Designing an antibody Fv against HUB1

The site on the ubiquitin-like modifier HUB1 poses a problem of mixed chemistry. It is mostly loop, with aromatic and aliphatic side chains lying among acidic and basic ones. A binder has to cover nonpolar surface while compensating any charged group that it cuts off from water.

Target sequence: MQLWIYKAAMIEIVCNDRLGKKVRVKCNPDDTIRDLKLLIAAQTGTKPEKIVLKKWYTVYKDHITLDDYEIHDGMNLEMYYQ

Starting Fv: VH: QVQLVQSGAEVKKPGSSVKVSCKASGGSISVLPVSWVRQAPGQGLEWMGWILKLDDETNYAQKFQGRVIITADESSNTAYMELNSLKSEDTAVYYCAKPTIIEVRRGGEDYYDFGLIWGQGTMVTVSS VL: DIVLTQTPLSLPVSLGDQASISCRSSQSLDDSDDFNDLHWYLQKPGQSPKLLIYKASNRASGVPDRFSGSGSGTDFTLKISRVEAEDLGVYFCSQTNEDVRLTFGAGTKLELK

Modelled complex:
């Protein structure tokens, strides 16, 4: 049986750059920070390795999930290009 | 829902050491900074230091440098604060605190951001 | 390092009074990426601090609307429009700096006359 009865609710994260531009991204709580950067890159044309995300002076690591960082629907993250 | 549960009260003699534990449930102890803060009786809050276990990085307040050791064990989801060479002035309640998601109200709307949650505190009494 | 100076340190009140508590920062908090990174906590006897006001003016969930925060830059105020018995305790302002260090005011004890 190959039925999927449900899937985890998606969340929307707002990434704010230094110029005040907002990038809104729909993603899953079990996505990694790298997955989020890939989604941002797809929307902005930026290379994912150039994207730095942080909050509360914590620079987010690529391999950690959004859920592990306790990132929640509607949160604003700071975004920088390196 | 993230919770921080600390080890029980301790009575210590001057010159000894104490190690207080702080176990997280519902969230990771390792991926966000965990601070230790103490409060002497009738006094304010005094930050002692923090650990970010993900990076094996610690930062200690200068007052406690050389006497405090903050560690964490990822497998047990527990942070520790050890204070050496205890003096009577070290009698205090010791708290762990970490960022966690909080719900806040702005302009009539609810939204979520990071704020601190605190452990219940551990009373350490240093007496002769 | 940022120093937070609270006044008054003791605030005797009668129930139903208005109360006002000040927190002054040694440096402007407007210059960080997180403007007005000043928070207010209430600590009741035998309890850990509980968040009341986030980022100067935003009430935490479950905090009654008789609590309000205001201010920017270096000067911040917490007001209670009508003090109730459950509001008694010690109020702290706090802020987080670039290294996730926590800085606290000395506290203001709200107590009955």
């Amino acid at each position: 049986m190959q039925l999927w009865i449900y899937k985890a609710a998606m969340i929307e994260i707002v990434c704010n750059d230094r110029l005040g531009k907002k990038v809104r991204v729909k993603c899953n709580p079990d996505d990694t920070i790298r997955d989020l950067k890939l989604l941002i890159a797809a929307q902005t044309g930026t290379k994912p390795e150039k994207i730095v995300l942080k909050k509360w002076y914590t620079v987010y690591k690529d391999h950690i999930t959004l859920d592990d960082y306790e990132i929640h629907d509607g949160m604003n993250l700071e975004m920088y290009y390196q | 829902q993230v919770q921080l549960v600390q080890s029980g009260a301790e009575v210590k003699k001057p010159g000894s050491s104490v190690k207080v534990s702080c176990k997280a449930s519902g969230g990771s102890i390792s991926v966000l900074p965990v601070s230790w803060v103490r409060q002497a009786p009738g006094q304010g809050l005094e930050w002692m230091g923090w650990i970010l276990k993900l990076d094996d990085e610690t930062n200690y307040a200068q007052k406690f440098q050389g006497r405090v050791i903050i560690t964490a064990d990822e497998s047990s989801n527990t942070a520790y604060m050890e204070l050496n060479s205890l003096k009577s002035e070290d009698t205090a309640v010791y708290y762990c605190a970490k960022p966690t998601i909080i719900e806040v109200r702005r302009g009539g709307e609810d939204y979520y951001d990071f704020g601190l949650i605190w452990g219940q505190g551990t009373m350490v009494t240093v007496s002769s | 390092d940022i120093v937070l100076t609270q006044t008054p340190l003791s605030l005797p009140v009668s129930l139903g009074d208005q109360a006002s508590i000040s927190c002054r920062s040694s440096q402007s908090l407007d210059d960080s990426d997180d403007f007005n990174d000043l928070h207010w906590y209430l600590q009741k006897p035998g309890q850990s601090p509980k968040l009341l006001i986030y980022k100067a003016s935003n009430r935490a969930s479950g905090v009654p609307d008789r609590f309000s925060g205001s201010g920017s830059g270096t000067d911040f105020t917490l007001k209670i429009s009508r003090v109730e018995a459950e509001d008694l305790g010690v109020y702290f302002c706090s802020q987080t700096n670039e290294d996730v260090r926590l800085t606290f005011g000395a506290g203001t004890k709200l107590e009955l006359k």

Every structure and binding effect described here is a computed prediction, not a measurement. Binder residues carry H: for the heavy chain or L: for the light chain, and target residues have no prefix. Numbering is sequential along each chain, without an antibody numbering scheme. Each mutant is made from, and compared with, the best design so far, called the baseline.

Mutant 1. The replacements are H:Leu32 to Thr in CDR-H1 and L:Asn97 to Thr in CDR-L3. The starting Fv has no reliable pose on HUB1, so neither old residue has known contacts. Set against the baseline, the mutant shows inferior predicted binding and is dropped. It cannot be placed reliably either, which leaves the loss unexplained.

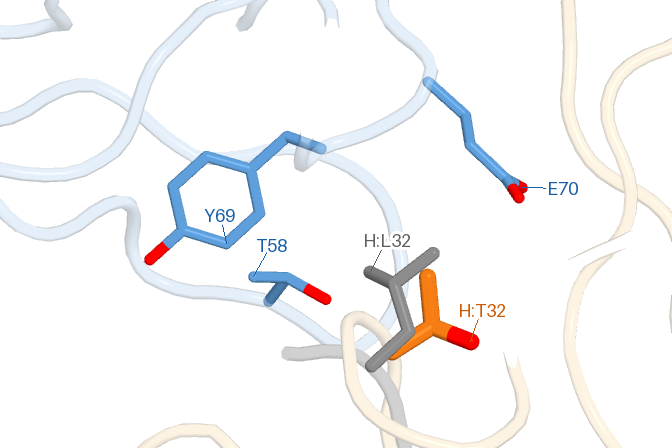
H:Leu32 to Thr, with the old side chain gray, the new one orange, and target residues Thr58, Tyr69 and Glu70 blue. Throughout, dashed lines are the polar contacts of just the one model drawn; only those that persist from model to model count as bonds in the text.

Mutant 2. H:Lys98 to Tyr in CDR-H3 comes with L:Thr96 to Tyr in CDR-L3, again without known prior contacts. Given these replacements, the model expects diminished binding, and the starting Fv remains the baseline. The pose is still too uncertain to show what the rings do.

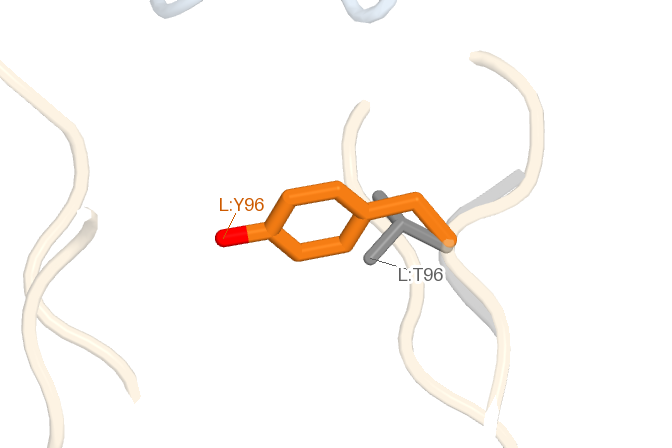
L:Thr96 to Tyr, with the old binder laid onto the new pose and no target residue near enough to draw.

Mutant 3. H:Ile101 to Thr and H:Phe114 to Gln in CDR-H3 join L:Val100 to Leu in CDR-L3, replacing three nonpolar residues whose contacts are unknown. Predicted affinity stands above the baseline's, and all three are carried forward. A credible pose emerges: H:Thr101 hydrogen-bonds to the Glu70 backbone and rests against His72, H:Gln114 lies against Lys55 and Trp56, and L:Leu100 meets Tyr57. Threonine's hydroxyl offers a bond that isoleucine's side chain cannot, a plausible contribution that this mutant does not isolate.

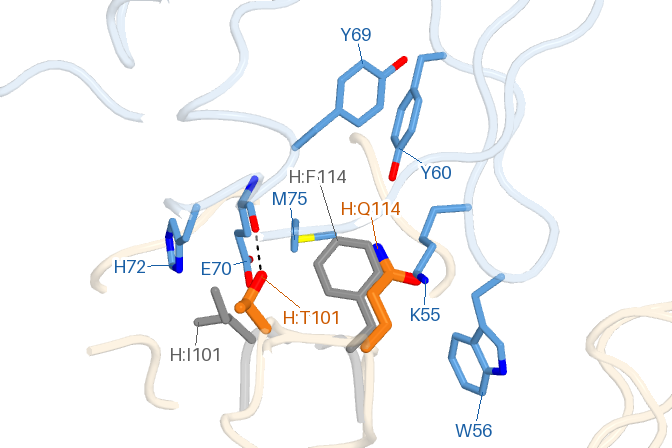
H:Phe114 to Gln and H:Ile101 to Thr, with target residues including Lys55, Trp56, Glu70 and His72.

Mutant 4. H:Pro99 to Gln and H:Asp113 to Glu both fall in CDR-H3, where the proline touches Trp56 and the aspartate forms a salt bridge with Lys55. Modelled binding is far superior to the baseline's, and both replacements are kept. H:Gln99 retains Trp56 and adds a hydrogen bond to Thr58, H:Glu113 preserves the salt bridge, and H:Tyr112 now reaches His72. A less constrained backbone or a longer acid may help the loop settle.

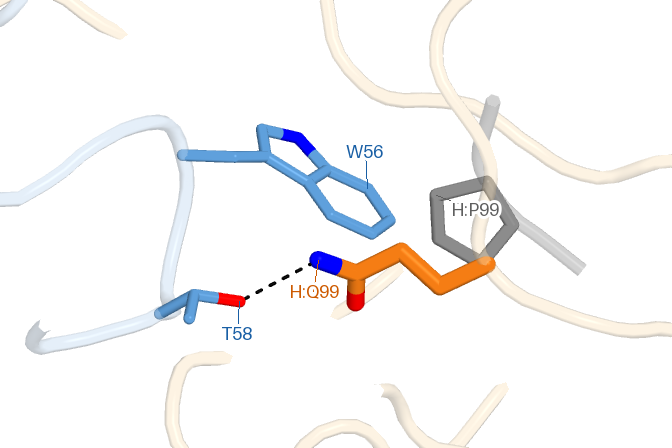
H:Pro99 to Gln, with target residues Trp56 and Thr58.

Mutant 5. H:Gln99 to Pro and H:Thr100 to Ser in CDR-H3 accompany L:Glu98 to Asp in CDR-L3. Beforehand, the glutamine contacts Trp56 and Thr58, the threonine hydrogen-bonds to Glu70, and the glutamate lies against Tyr57. The model expects greatly diminished binding, so the baseline stays. H:Ser100 keeps the Glu70 bond, but H:Pro99 shifts to Tyr57, L:Asp98 makes no lasting contact, and L:Asp37 loses its hold on Tyr57. Proline's rigidity and the loosened light chain are both possible causes.

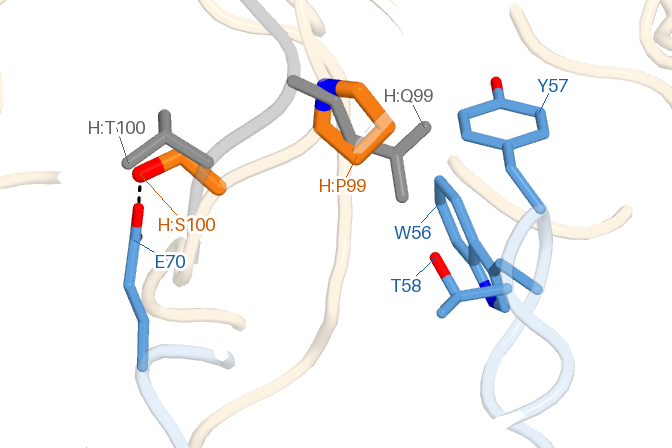
H:Gln99 to Pro and H:Thr100 to Ser, with target residues Trp56, Tyr57, Thr58 and Glu70.

Mutant 6. H:Thr101 to Leu is paired with H:Gln114 to Phe. The threonine makes two hydrogen bonds with Glu70 and touches His72, while the glutamine rests on Lys55 and Trp56. Computed affinity falls far below the baseline's, and the pair is discarded. No dependable pose remains, so blaming the lost polar groups or the added bulk is conjecture.

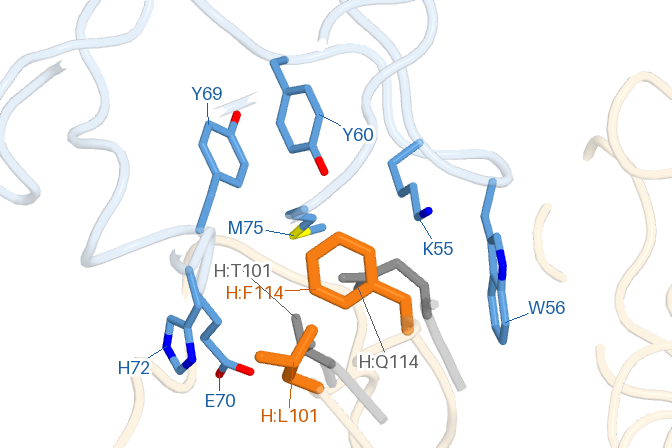
H:Gln114 to Phe and H:Thr101 to Leu, with target residues including Lys55, Trp56, Glu70 and His72.

Mutant 7. H:Lys98 to His replaces a salt-bridge partner of Glu70, and L:Asp37 to Trp replaces a CDR-L1 residue that touches and hydrogen-bonds to Tyr57. Against the baseline, predicted binding is far inferior, and neither is kept. The complex can no longer be modelled with confidence. Histidine, shorter and mostly neutral, probably serves Glu70 poorly, and tryptophan may be too large beside Tyr57.

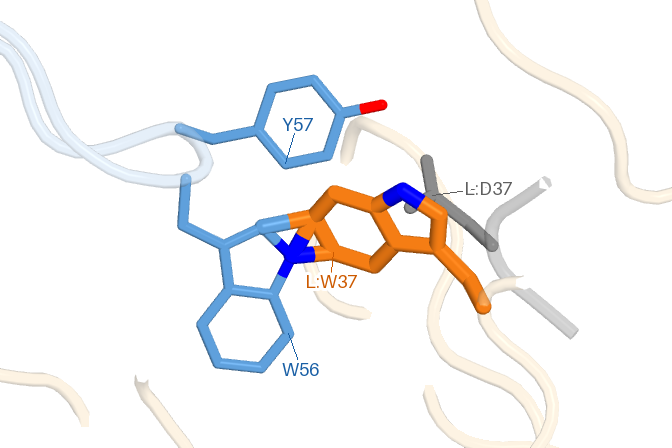
L:Asp37 to Trp, with target residues Trp56 and Tyr57.

Mutant 8. H:Gln99 to Ser changes a partner of Trp56 and Thr58, and H:Thr101 to Met a partner of Glu70 and His72. Binding is expected to diminish, so the baseline holds. H:Ser99 only grazes Glu70. H:Met101 keeps its main-chain bond to Glu70 and lies against Glu70, His72 and Met75, but the hydroxyl's bond is gone. Contacts gained elsewhere with Trp56 and Thr58 apparently do not offset the losses.

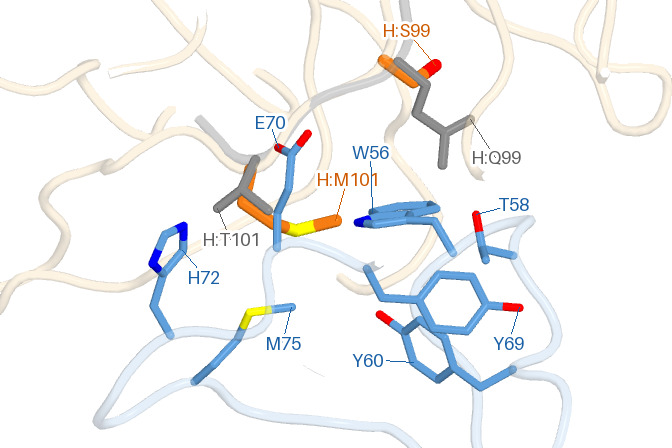
H:Thr101 to Met and H:Gln99 to Ser, with target residues including Trp56, Thr58, Glu70, His72 and Met75.

Mutant 9. H:Thr101 to Tyr and L:Asp37 to Phe replace residues hydrogen-bonded to Glu70 and Tyr57, respectively. Predicted affinity stands far below the baseline's, and the mutant is dropped. H:Tyr101 touches Lys55, Glu70 and Met75 and bonds to Tyr60, while L:Phe37 meets Trp56. The original hydrogen bonds disappear, as do CDR-H1 contacts with Asp68 and Tyr69, suggesting that the rings shift the binder.

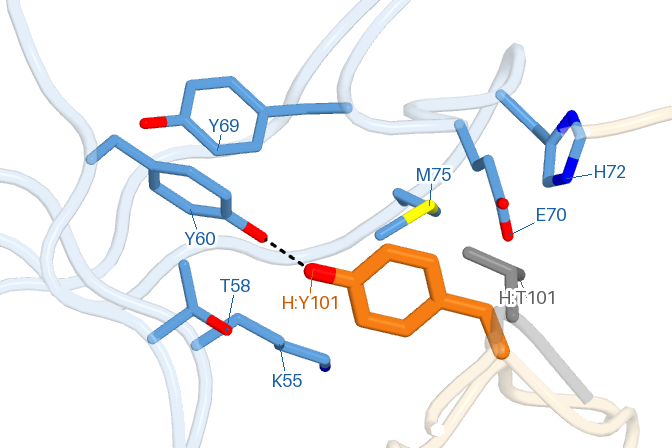
H:Thr101 to Tyr, with target residues including Lys55, Tyr60, Glu70 and Met75.

Mutant 10. H:Thr101 to Ile and L:Leu100 to Val restore two starting residues, where the threonine engages Glu70 and His72 and the leucine touches Tyr57. Modelled binding is inferior to that of the baseline, which stays. L:Val100 still reaches Tyr57. H:Ile101 touches Trp56, Glu70 and His72 and keeps the main-chain bond, while H:Gln99 loses Trp56 and Thr58. Because isoleucine branches like threonine, the missing hydroxyl is a likely factor, though valine may contribute.

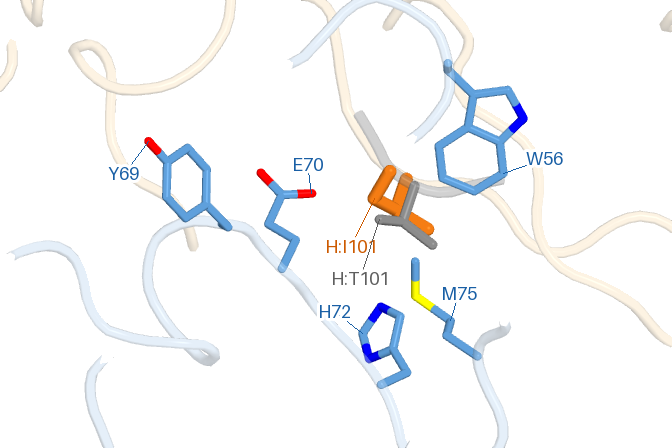
H:Thr101 to Ile, with target residues including Trp56, Glu70 and His72.

Mutant 11. The replacements are H:Thr101 to Phe, its neighbour H:Ile102 to Lys, and L:Leu100 to Ile. The threonine engages Glu70 and His72, H:Ile102 has no stable contact, and the leucine meets Tyr57. The model expects sharply diminished binding, and none is retained. There is no trustworthy pose to explain this, although it fits the other losses with larger residues at H:101.

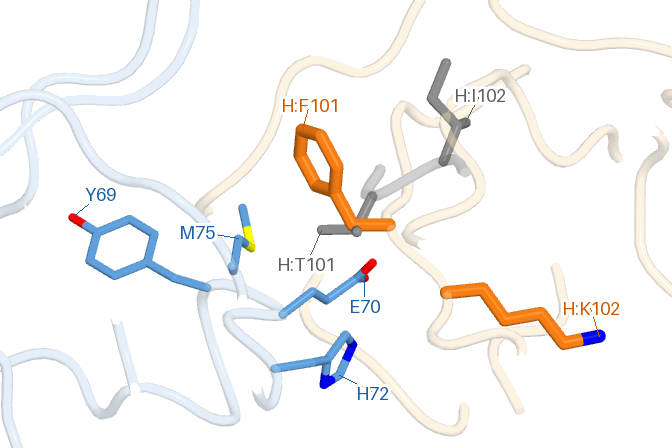
H:Thr101 to Phe and H:Ile102 to Lys, with target residues Tyr69, Glu70, His72 and Met75.

Mutant 12. H:Val31 to Leu in CDR-H1 comes with L:Phe35 to Val in CDR-L1. H:Val31 nestles against Ile64, Asp68 and Tyr69, whereas L:Phe35 has no persistent contact. Computed affinity lies below the baseline's, and both are discarded. H:Leu31 keeps Ile64 and Asp68 but loses Tyr69, and L:Val35 remains unengaged. Compact valine may fit the patch better, though an indirect light-chain effect is possible.

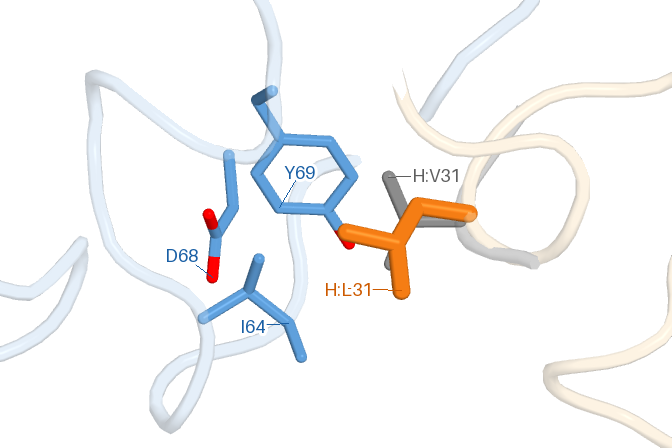
H:Val31 to Leu, with target residues Ile64, Asp68 and Tyr69.

Mutant 13. H:Asp55 to Glu lengthens the CDR-H2 acid paired with Lys61, and H:Gln114 to Ile changes a residue lying on Lys55 and Trp56. Predicted binding is about the same as that of the baseline, which is retained. Both new residues keep those contacts, although two contacts with Thr58 and one with Tyr57 lapse elsewhere. Both positions seem somewhat tolerant, unless opposing effects cancel.

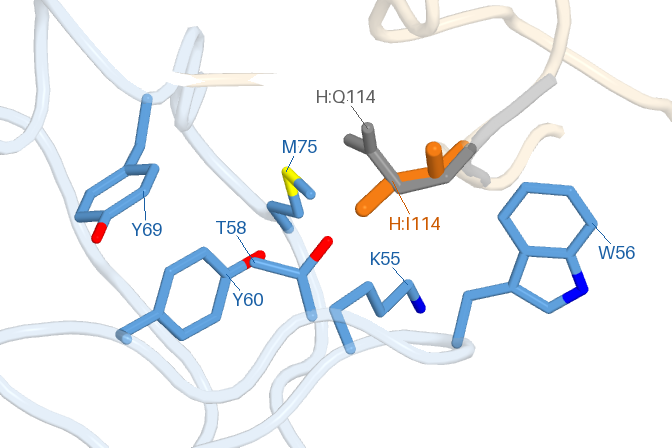
H:Gln114 to Ile, with target residues including Lys55, Trp56 and Thr58.

Mutant 14. H:Gln99 to Leu is combined with H:Thr100 to Ser. The glutamine touches Trp56 and bonds to Thr58, and the threonine bonds to Glu70. The model expects improved binding, and this becomes the baseline. H:Leu99 settles against Tyr57, H:Ser100 keeps the Glu70 bond, H:Gln114 takes over bonding to Thr58, and L:Lys55 gains Trp56. Serine also appears in mutant 5, so the benefit may come from placing leucine, nonpolar but more flexible than proline, beside the aromatic rings.

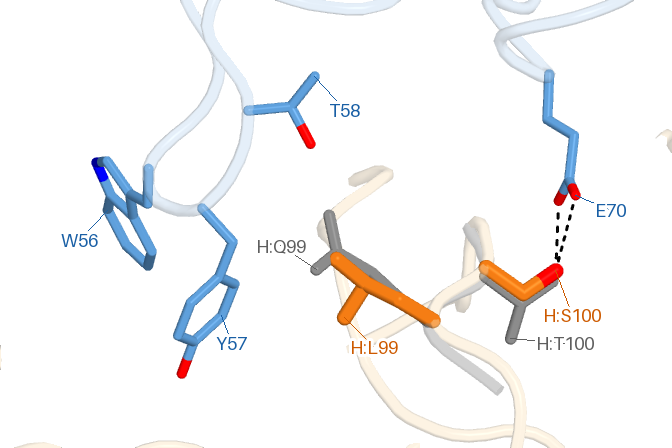
H:Gln99 to Leu and H:Thr100 to Ser, with target residues Trp56, Tyr57, Thr58 and Glu70.

Mutant 15. H:Asp55 to Glu and H:Glu113 to Tyr replace the salt-bridge partners of Lys61 and Lys55, respectively. Predicted affinity stands below the baseline's, and neither is kept. H:Glu55 still pairs with Lys61, but H:Tyr113 merely brushes Trp56, and H:Gln114 loses Lys55 and Thr58. Since H:Glu55 appears tolerated in mutant 13, the broken Lys55 salt bridge is the likelier cause.

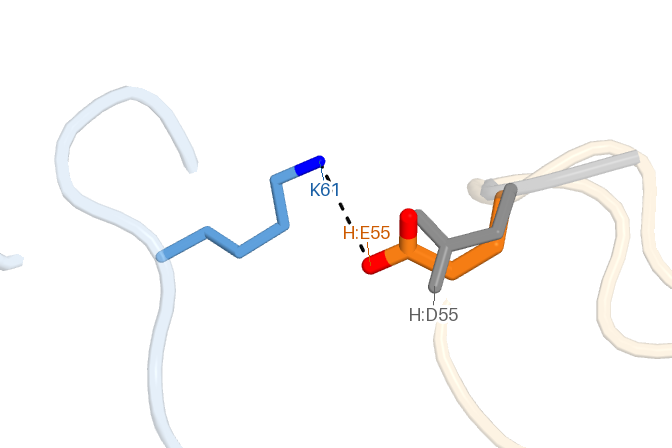
H:Asp55 to Glu, with target residue Lys61.

Mutant 16. H:Lys98 to Ser and H:Glu113 to Phe replace the charges paired with Glu70 and Lys55. Modelled binding is far inferior to the baseline's, and the mutant is dropped. H:Ser98 makes no lasting contact, H:Phe113 only skims Trp56, and H:Ser100 loses its Glu70 bond. Other residues gain contact with Trp56, but this seems a poor exchange for two salt bridges.

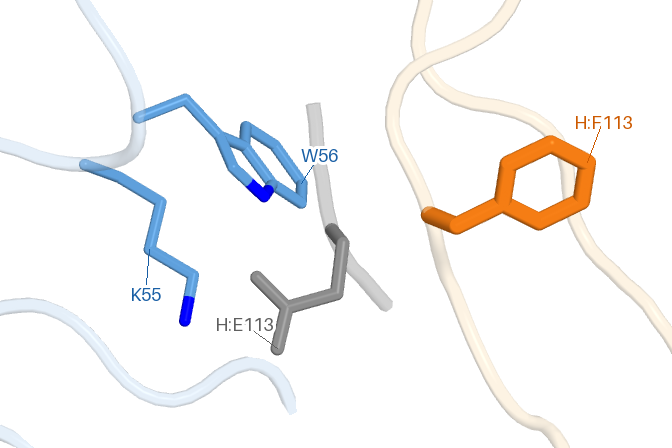
H:Glu113 to Phe, with target residues Lys55 and Trp56.

Mutant 17. H:Tyr111 to Gln and H:Leu116 to Phe change two CDR-H3 residues without stable target contacts. The model expects improved binding, and both are carried forward. Neither new residue engages HUB1 steadily, but H:Leu99 and H:Gln114 now touch Trp56 and L:Asp37 hydrogen-bonds to it. Their own contacts cannot explain the gain, which may reflect a change in loop shape.

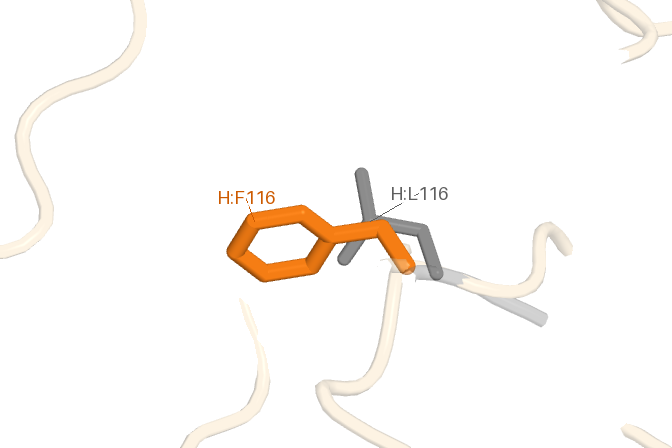
H:Leu116 to Phe, with no target residue near enough to draw.

Mutant 17 is the best design overall, with a confidently modelled interface and predicted binding far above that of the starting Fv. It differs from the start by H:Leu99, H:Ser100, H:Thr101, H:Gln111, H:Glu113, H:Gln114, H:Phe116 and L:Leu100.

Final Fv: VH: QVQLVQSGAEVKKPGSSVKVSCKASGGSISVLPVSWVRQAPGQGLEWMGWILKLDDETNYAQKFQGRVIITADESSNTAYMELNSLKSEDTAVYYCAKLSTIEVRRGGEDQYEQGFIWGQGTMVTVSS VL: DIVLTQTPLSLPVSLGDQASISCRSSQSLDDSDDFNDLHWYLQKPGQSPKLLIYKASNRASGVPDRFSGSGSGTDFTLKISRVEAEDLGVYFCSQTNEDLRLTFGAGTKLELK

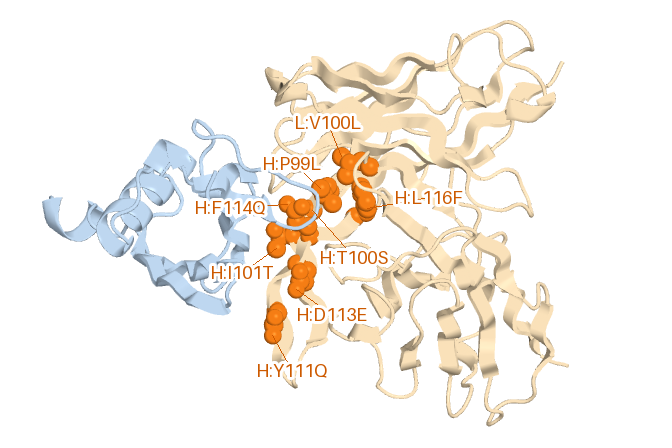
The final complex, with HUB1 pale blue, the binder pale orange, and side chains that differ from the start as orange spheres.

The predictions favor a binder that answers HUB1's charges, chiefly through CDR-H3. Glu70 takes a lysine at H:98, a small hydroxyl residue at H:100 and threonine at H:101, whose side chain bonds to its backbone. Lys55 and Lys61 take acids at H:113 and H:55.

Around these polar anchors, the predictions favor moderately sized side chains. Trp56 and Tyr57 are met by leucines at H:99 and L:100, glutamine at H:114 and a hydrogen-bonding aspartate at L:37, while valine at H:31 fits Ile64, Asp68 and Tyr69. CDR-H3 positions outside the interface are also worth varying. The predictions disfavor larger residues at H:101, aromatic rings at L:37, and trading the charges at H:98 or H:113 for neutral groups. Every mutant combines replacements, so each single-position preference remains an inference.